# Shaping a minibinder for a Campylobacter methyltransferase

The starting design was a helical minibinder of 93 residues, set against a class I SAM-dependent methyltransferase from Campylobacter, or possibly one domain of it.

Target sequence: MYIKNLKGFKYPDAELIRYFFKNNLDKTPQKVLELGSNNGNNLSLFASYGYETIGVELDATNIKNANFNFKNIYKFKNYSFINADMRDFARNTNGIKADILLIPNVINYITKHDFTELLSNLRQNQDMGGVAGYF

Starting binder sequence: GRSLQEEHAAAQAKAAARGPELREIFGDVRFEDFTLEEVQVMMRFQAKPFEALGDPQYRELAELLRRASRATSRDEQLRLAREIGAVIDRLQQ

Structure prediction before any mutation:
């Protein structure tokens, strides 16, 4: 596959990299859930340090690219990507729990009201991160 | 309310004015705003796709990105970043 087929491949968000090391997340790999996981660029940072990663993404093309990147390019093993609207996912998480919750730039995805409801639903389903939230 | 996809598309349109592949690799990142280690991580993740695919036309780019991921000084990082930019410009012609 040529580099043209990797459109949108990017390193993890620069501010997330800064947050990651500032909080010593490189030292205690756990389970991370990202809502709006795109092509897996942010989760790849965590996976490279041994985390189990779960991404929720609305765009099926992004899901396909994320799975290709994780399987064939990075060769990570302990990951999954779920094709869903993050608001619907929050209402029914099927028992998925995480230690770290990432919703980068969430105010650019949904309204403040929808975000408040999303967090409320996550809390009721006990899928809240135990260590840190990145918003 | 407006979706992030609308604002993201606007940001991508602004970035597209500068050339898509260069922005997708570097964007408007100012290396002085990041630590040596943070830049090393950025370069490592940029190198991986090229290394995994093994396409000869990107071999020089992959090598420079790998070297940048191992750079032990800011001066070395900046020299390699300039070389990487030059290679990208040639590949986009």
């Amino acid at each position: 596959m040529y580099i043209k087929n990797l459109k949108g491949f990017k390193y993890p968000d620069a501010e997330l990299i800064r947050y990651f090391f500032k909080n010593n997340l490189d030292k205690t790999p756990q389970k991370v859930l990202e809502l709006g996981s795109n092509n897996g660029n942010n989760l790849s940072l965590f996976a490279s340090y041994g985390y189990e990663t779960i991404g929720v993404e609305l765009d099926a093309t992004n899901i396909k690219n994320a799975n290709f990147n994780f399987k064939n390019i990075y060769k990570f093993k302990n990951y999954s990507f779920i094709n869903a609207d993050m608001r619907d996912f929050a209402r029914n998480t099927n028992g998925i729990k995480a230690d770290i919750l990432l919703i980068p730039n969430v105010i650019n995805y949904i309204t403040k009201h929808d975000f408040t409801e999303l967090l409320s639903n996550l809390r009721q389903n006990q899928d809240m991160g135990g260590v840190a939230g990145y918003f | 309310g407006r979706s992030l996809q609308e604002e993201h598309a606007a940001a991508q349109a602004k970035a597209a004015a500068r050339g898509p592949e260069l922005r997708e690799i570097f964007g408007d990142v100012r290396f002085e705003d990041f630590t040596l280690e943070e830049v090393q991580v950025m370069m490592r993740f940029q190198a991986k796709p090229f290394e995994a695919l093994g396409d000869p036309q990107y071999r020089e780019l992959a090598e420079l990105l790998r070297r940048a991921s191992r750079a032990t000084s800011r001066d070395e990082q900046l020299r390699l970043a300039r070389e990487i930019g030059a290679v990208i410009d040639r590949l986009q012609q």

The binder's helix 3 lay across a largely nonpolar surface, running from the target's I17 and F21, past L45 and Y74, to its N-terminal loop. The binder loop just before that helix met the target's A14 and R18. All structures and binding outcomes here were predicted by computer, and none was measured in an assay.

## The middle of helix 3

The first mutant, E38W, replaced a binder glutamate resting against the target's I17 and R18. It ranked far worse than the starting design and had no reliable placement. Tryptophan may have been too bulky, and it removed a negative charge beside an arginine.

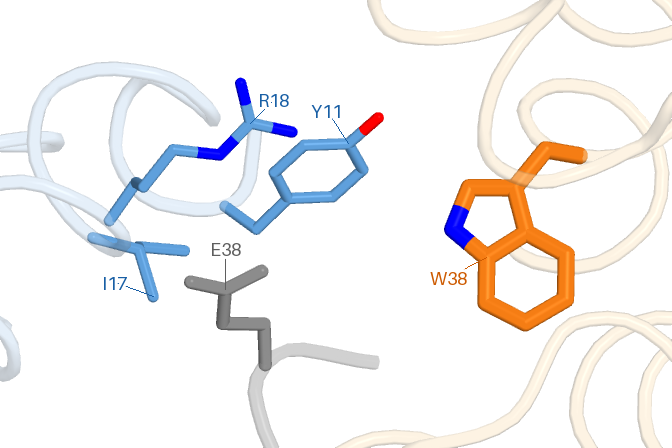
E38W overlaid on the earlier pose near target Y11, I17 and R18, with the old side chain gray, the new one orange and target residues blue. Throughout, dashed lines are the polar contacts of just the one model drawn; the text counts only contacts that most of the models share.

The binder's F45 nestled among the target's P12, S44, L45 and Y74. With F45Q, the design ranked worse, and its position became uncertain. A flexible, polar glutamine probably could not replace the ring in this mostly hydrophobic pocket.

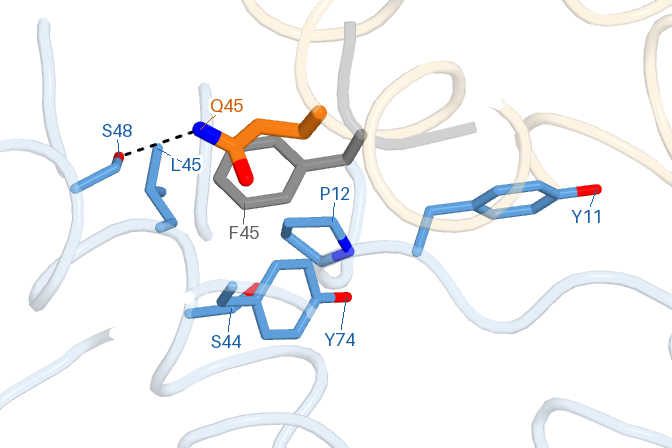
F45Q with target P12, S44, L45 and Y74.

R44W changed a binder arginine that only grazed the target's S48 and Y49. This mutant ranked better and became the best design so far. The tryptophan lay against target Y74, while binder E38 gained contact with target F21 and binder P49 with target Y11. A broad aromatic face likely buried more surface than arginine had.

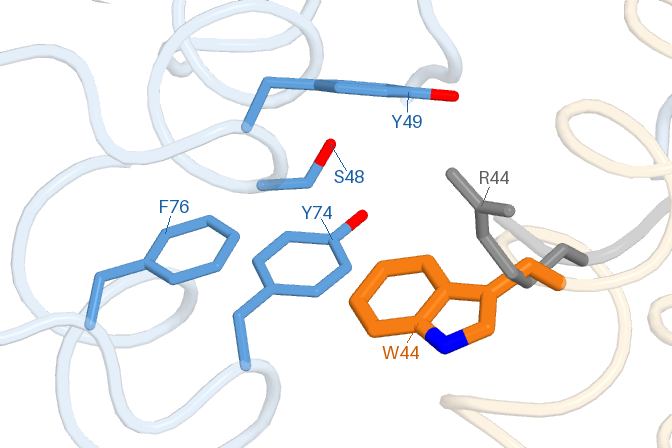
R44W with target S48, Y49 and Y74.

Next, F45Y added a hydroxyl to the binder ring in the pocket, which now also touched target S48. The mutant ranked far worse, with no dependable pose. The pocket may have lacked room for the extra polar group.

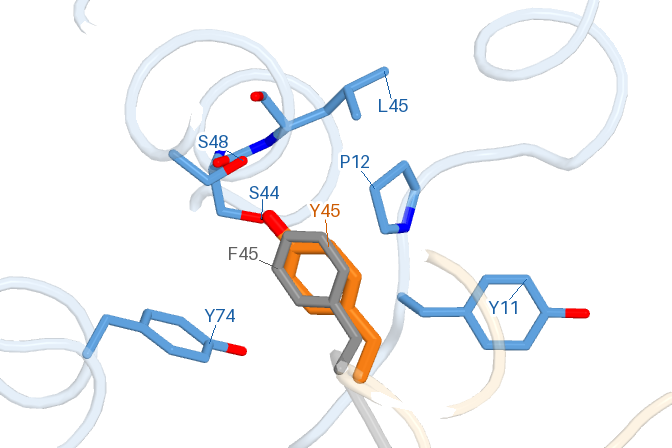
F45Y with target P12, S44, L45, S48 and Y74.

W44F and A52V together altered the binder residues touching target Y74 and I73, respectively. The pair ranked far worse and could not be placed with confidence. The smaller ring may have covered less surface, or valine may have crowded its neighbor, but the effects could not be separated.

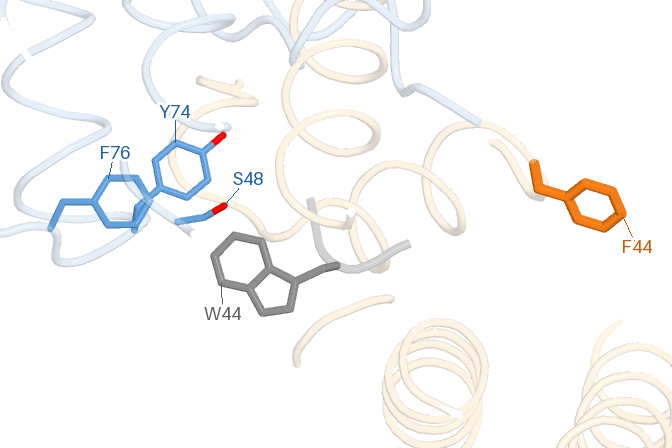
W44F overlaid on the earlier pose near target S48, Y74 and F76.

## The flanks and the charged end

V29W enlarged a binder loop residue that had no lasting contact with the target. It ranked worse, leaving the binding arrangement unclear. The contacts offered no explanation.

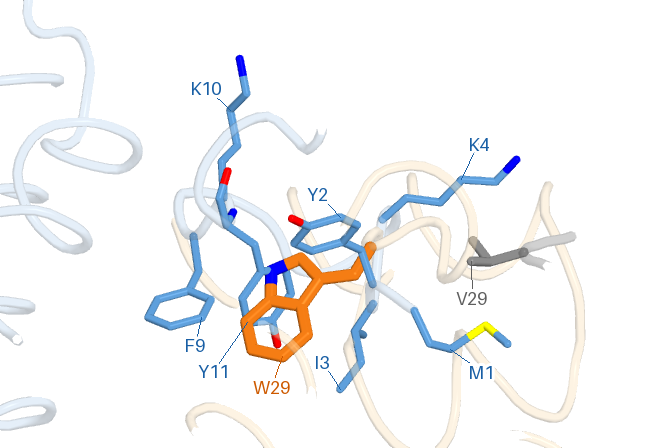
V29W overlaid on the earlier pose near target I3, F9, K10 and Y11.

Q12Y in helix 1 came with E21D in helix 2, and neither original binder residue touched the target consistently. This mutant ranked worse and lacked a trustworthy pose. Aspartate tends to destabilize helices relative to glutamate, though either mutation could have been responsible.

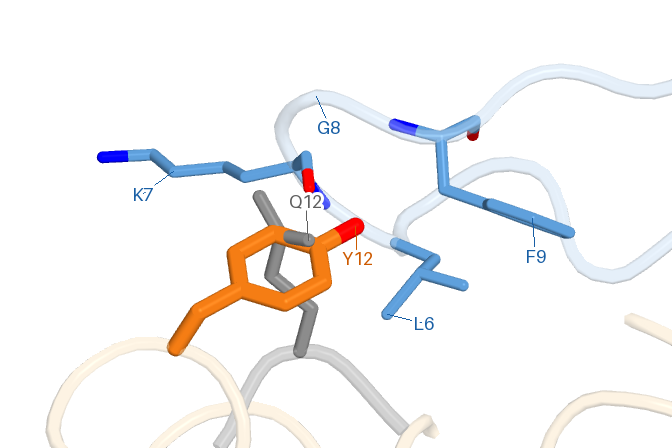
Q12Y overlaid on the earlier pose near target L6, K7, G8 and F9.

In the loop before helix 3, F34R replaced a binder ring that leaned on the target's A14 and R18. The result ranked better, and R34 was carried forward alongside W44. The arginine kept both contacts, formed a salt bridge with target E15 and hydrogen-bonded to the backbone of target A14. The pose shifted, and gains elsewhere included a salt bridge from binder E38 to target R18 and a hydrogen bond from binder Y58 to the backbone of target M1. These pairings apparently outweighed the cost of bringing a positive charge close to R18.

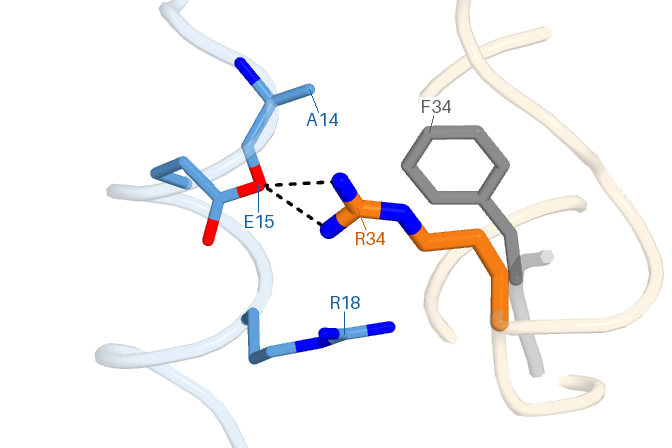
F34R with target A14, E15 and R18.

R34Y and E38L then replaced the binder partners of target E15 and R18, with E38 also having touched target I17 and F21. The mutant ranked far worse, and no convincing pose emerged. Losing both salt bridges was a plausible cause, although neither mutation was tested alone.

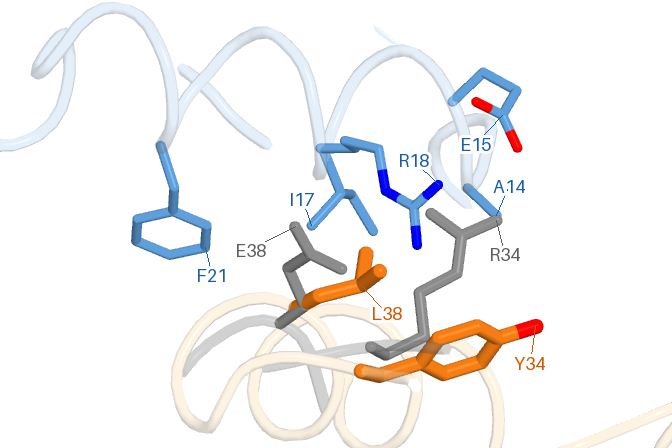
R34Y and E38L overlaid on the earlier pose near target E15, I17, R18 and F21.

## Along the target's N-terminal loop

Q57R changed a binder loop residue that brushed the target's M1. The ranking was essentially unchanged, and the mutation was not kept. The arginine merely skimmed target Y2, while binder Y58 lost its contacts with M1. This peripheral position seemed to contribute little with either side chain.

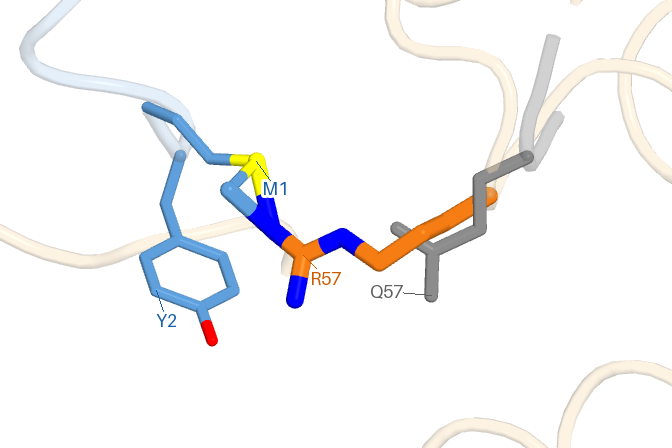
Q57R with target M1 and Y2.

The next mutant combined E21M and P49A. The binder's E21 had made only glancing contact with target Y2 and I3, whereas its P49 sat against target I3, L6, F9 and Y11. Together they ranked better, and both joined the best design so far.

The binder's M21 now rested on target Y2, and A49 retained only target F9. Binder P20 and E24 also engaged Y2, and binder M42 reached target Y11, although binder Y58 let go of target M1 and binder F45 of target S48. Methionine may have given Y2 a better nonpolar partner, and removing proline may have relaxed helix 3. Neither could be credited separately.

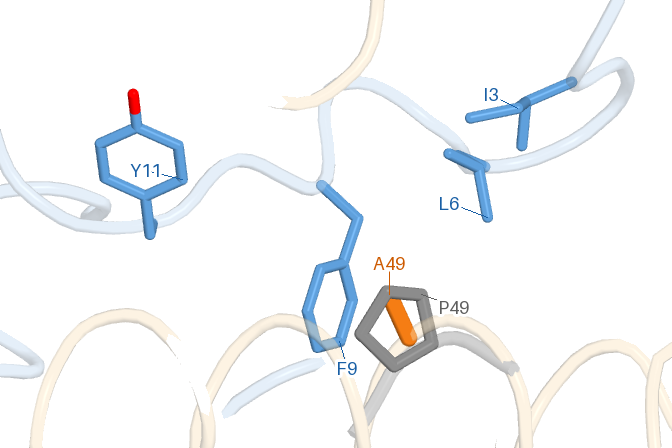
P49A with target I3, L6, F9 and Y11.

L53F enlarged the binder leucine that met target L6. It ranked worse. The ring touched both L6 and I3 of the target, but the pose moved, and binder E24 and Y58 lost their hydrogen bonds to the backbone of target Y2. The extra bulk probably disturbed the fit along this loop.

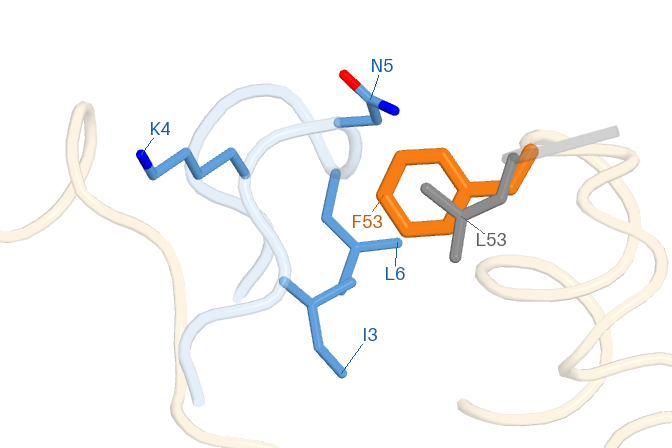
L53F with target I3, K4, N5 and L6.

The binder's Y58 hydrogen-bonded to the backbone of target Y2. Changing it, in Y58D, gave a design that ranked worse. The aspartate made no persistent contact, and binder M21, I25 and F26 lost interactions with target Y2, I3 and Y11, respectively. Tyrosine's reach likely helped hold the target's N-terminus against helix 2.

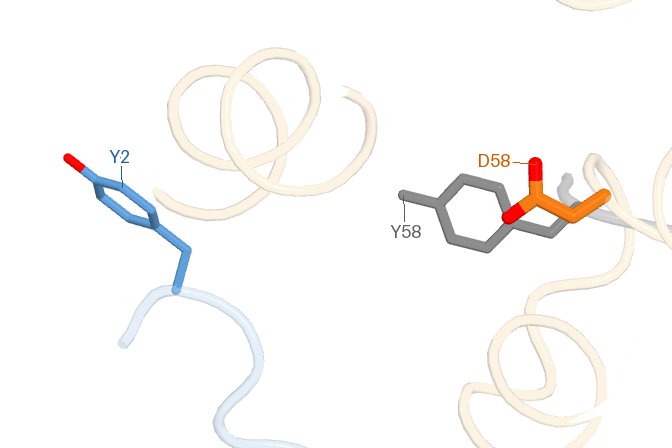
Y58D with target Y2.

## The hydrophobic face of helix 3 and its neighbors

V41T was paired with R74A. The binder's V41 fitted among target I17, F21, L45 and Y49, while its R74, in helix 5, had no stable target contact. The combination ranked worse. Threonine kept only I17 and F21, A74 stayed out of contact, and binder M42 lost target A14 and I17. A hydroxyl may have suited this nonpolar site poorly, though R74A could have contributed.

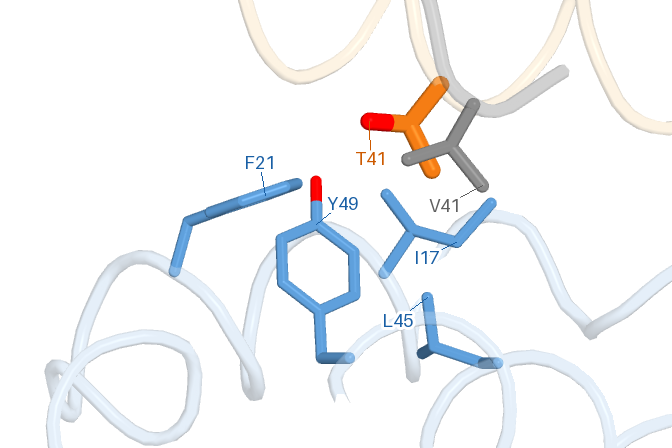
V41T with target I17, F21, L45 and Y49.

V41L put a longer side chain in place of that same binder valine. It ranked far worse. Leucine still touched target I17, F21 and L45 but not Y49. Farther away, binder I25 and F50 lost target I3, and binder Y58 lost its hydrogen bond. The site seemed to demand a compact shape as well as hydrophobicity.

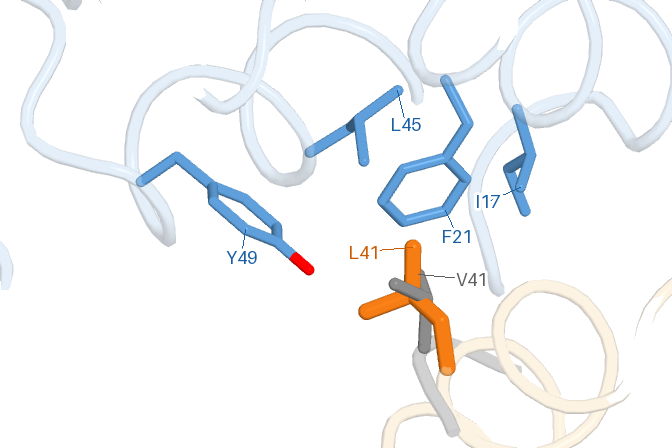
V41L with target I17, F21, L45 and Y49.

V41T appeared again with L36P, which altered a binder residue near the start of helix 3 that had no regular target contact. This pair also ranked worse. The proline remained out of contact, and threonine touched target I17 and F21 and hydrogen-bonded to target Y49. Binder Q46 and A49 gained interactions with target Y11, but binder P20, I25 and F26 lost theirs along the N-terminal loop. Both threonine mutants were consistent with a preference for valine, although neither isolated it.

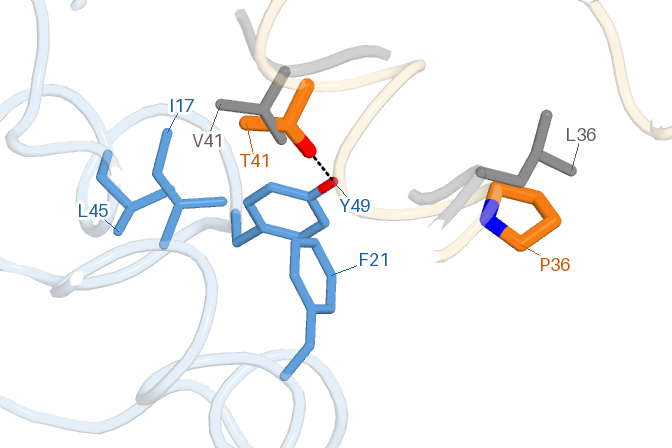
V41T, from the mutant also carrying L36P, with target I17, F21, L45 and Y49.

G27M and E38W changed a binder loop glycine that grazed target Y11 and the glutamate that touched target I17 and paired with target R18. The mutant ranked far worse. Methionine settled on Y11, tryptophan kept only I17, and the pose shifted, rearranging contacts with target Y2 and I3. Since E38W had also fared badly alone, it was the likelier cause.

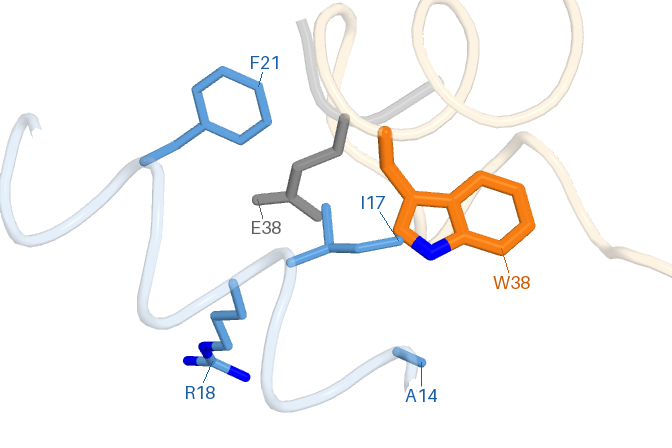
E38W with target A14, I17, R18 and F21.

F45Y was then tested in the newer background, where the binder's ring contacted target Y11, P12, S44, L45 and Y74. Once more it ranked far worse. The tyrosine hydrogen-bonded to target S44 and the backbone of target L45, but it no longer packed against L45, and binder P20, I25 and Y58 lost contacts with the target's N-terminus. The new bonds probably did not repay the cost of burying a hydroxyl and disturbing the fit.

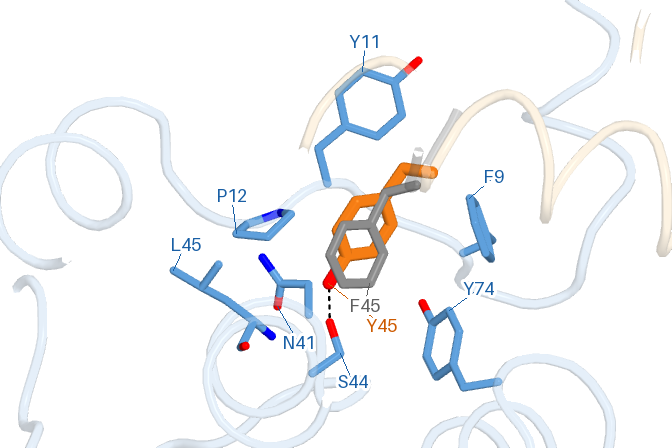
F45Y with target Y11, P12, S44, L45 and Y74.

## Helix 2

I25V shortened the binder isoleucine resting on target I3. It ranked worse. The pose shifted and valine met target Y11 instead. Although binder L53 picked up I3, binder P20 and E24 lost interactions with target Y2, and binder F26 lost its backbone hydrogen bond to Y11. Isoleucine's extra carbon may have helped keep helix 2 seated.

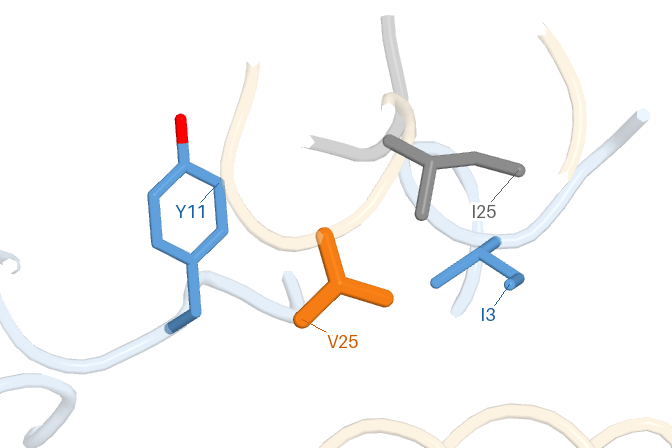
I25V with target I3 and Y11.

## What this target wants from a binder

The best design overall carried E21M, F34R, R44W and P49A. It ranked far better than the start, and its interface was predicted with confidence.

Final binder sequence: GRSLQEEHAAAQAKAAARGPMLREIFGDVRFEDRTLEEVQVMMWFQAKAFEALGDPQYRELAELLRRASRATSRDEQLRLAREIGAVIDRLQQ

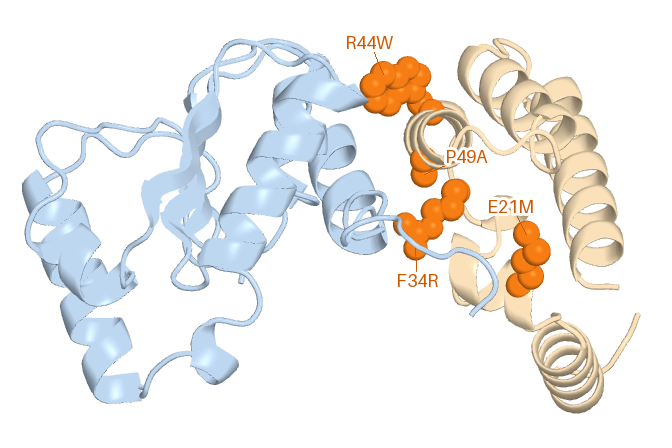
The final complex, with the target pale blue, the binder pale orange and side chains that differ from the start as orange spheres.

The predictions favored a closely fitted hydrophobic center on binder helix 3: compact valine at 41 against target I17 and F21, phenylalanine at 45 in the pocket by target P12 and L45, and tryptophan at 44 against target Y74. At one end they favored complementary charges, with binder R34 meeting target E15 and binder E38 meeting target R18. Along the target's N-terminal loop, they favored binder I25 and L53 for nonpolar packing, Y58 for a backbone hydrogen bond, and M21 and A49, which were tested only together.

The predictions argued against polar groups at binder position 45, probably also at 41, and against extra bulk at 38, 41 and 53. Shortening binder I25 or replacing Y58 with aspartate was also disfavored. A new local contact was not enough when the interactions holding the target's N-terminal loop were lost along with it.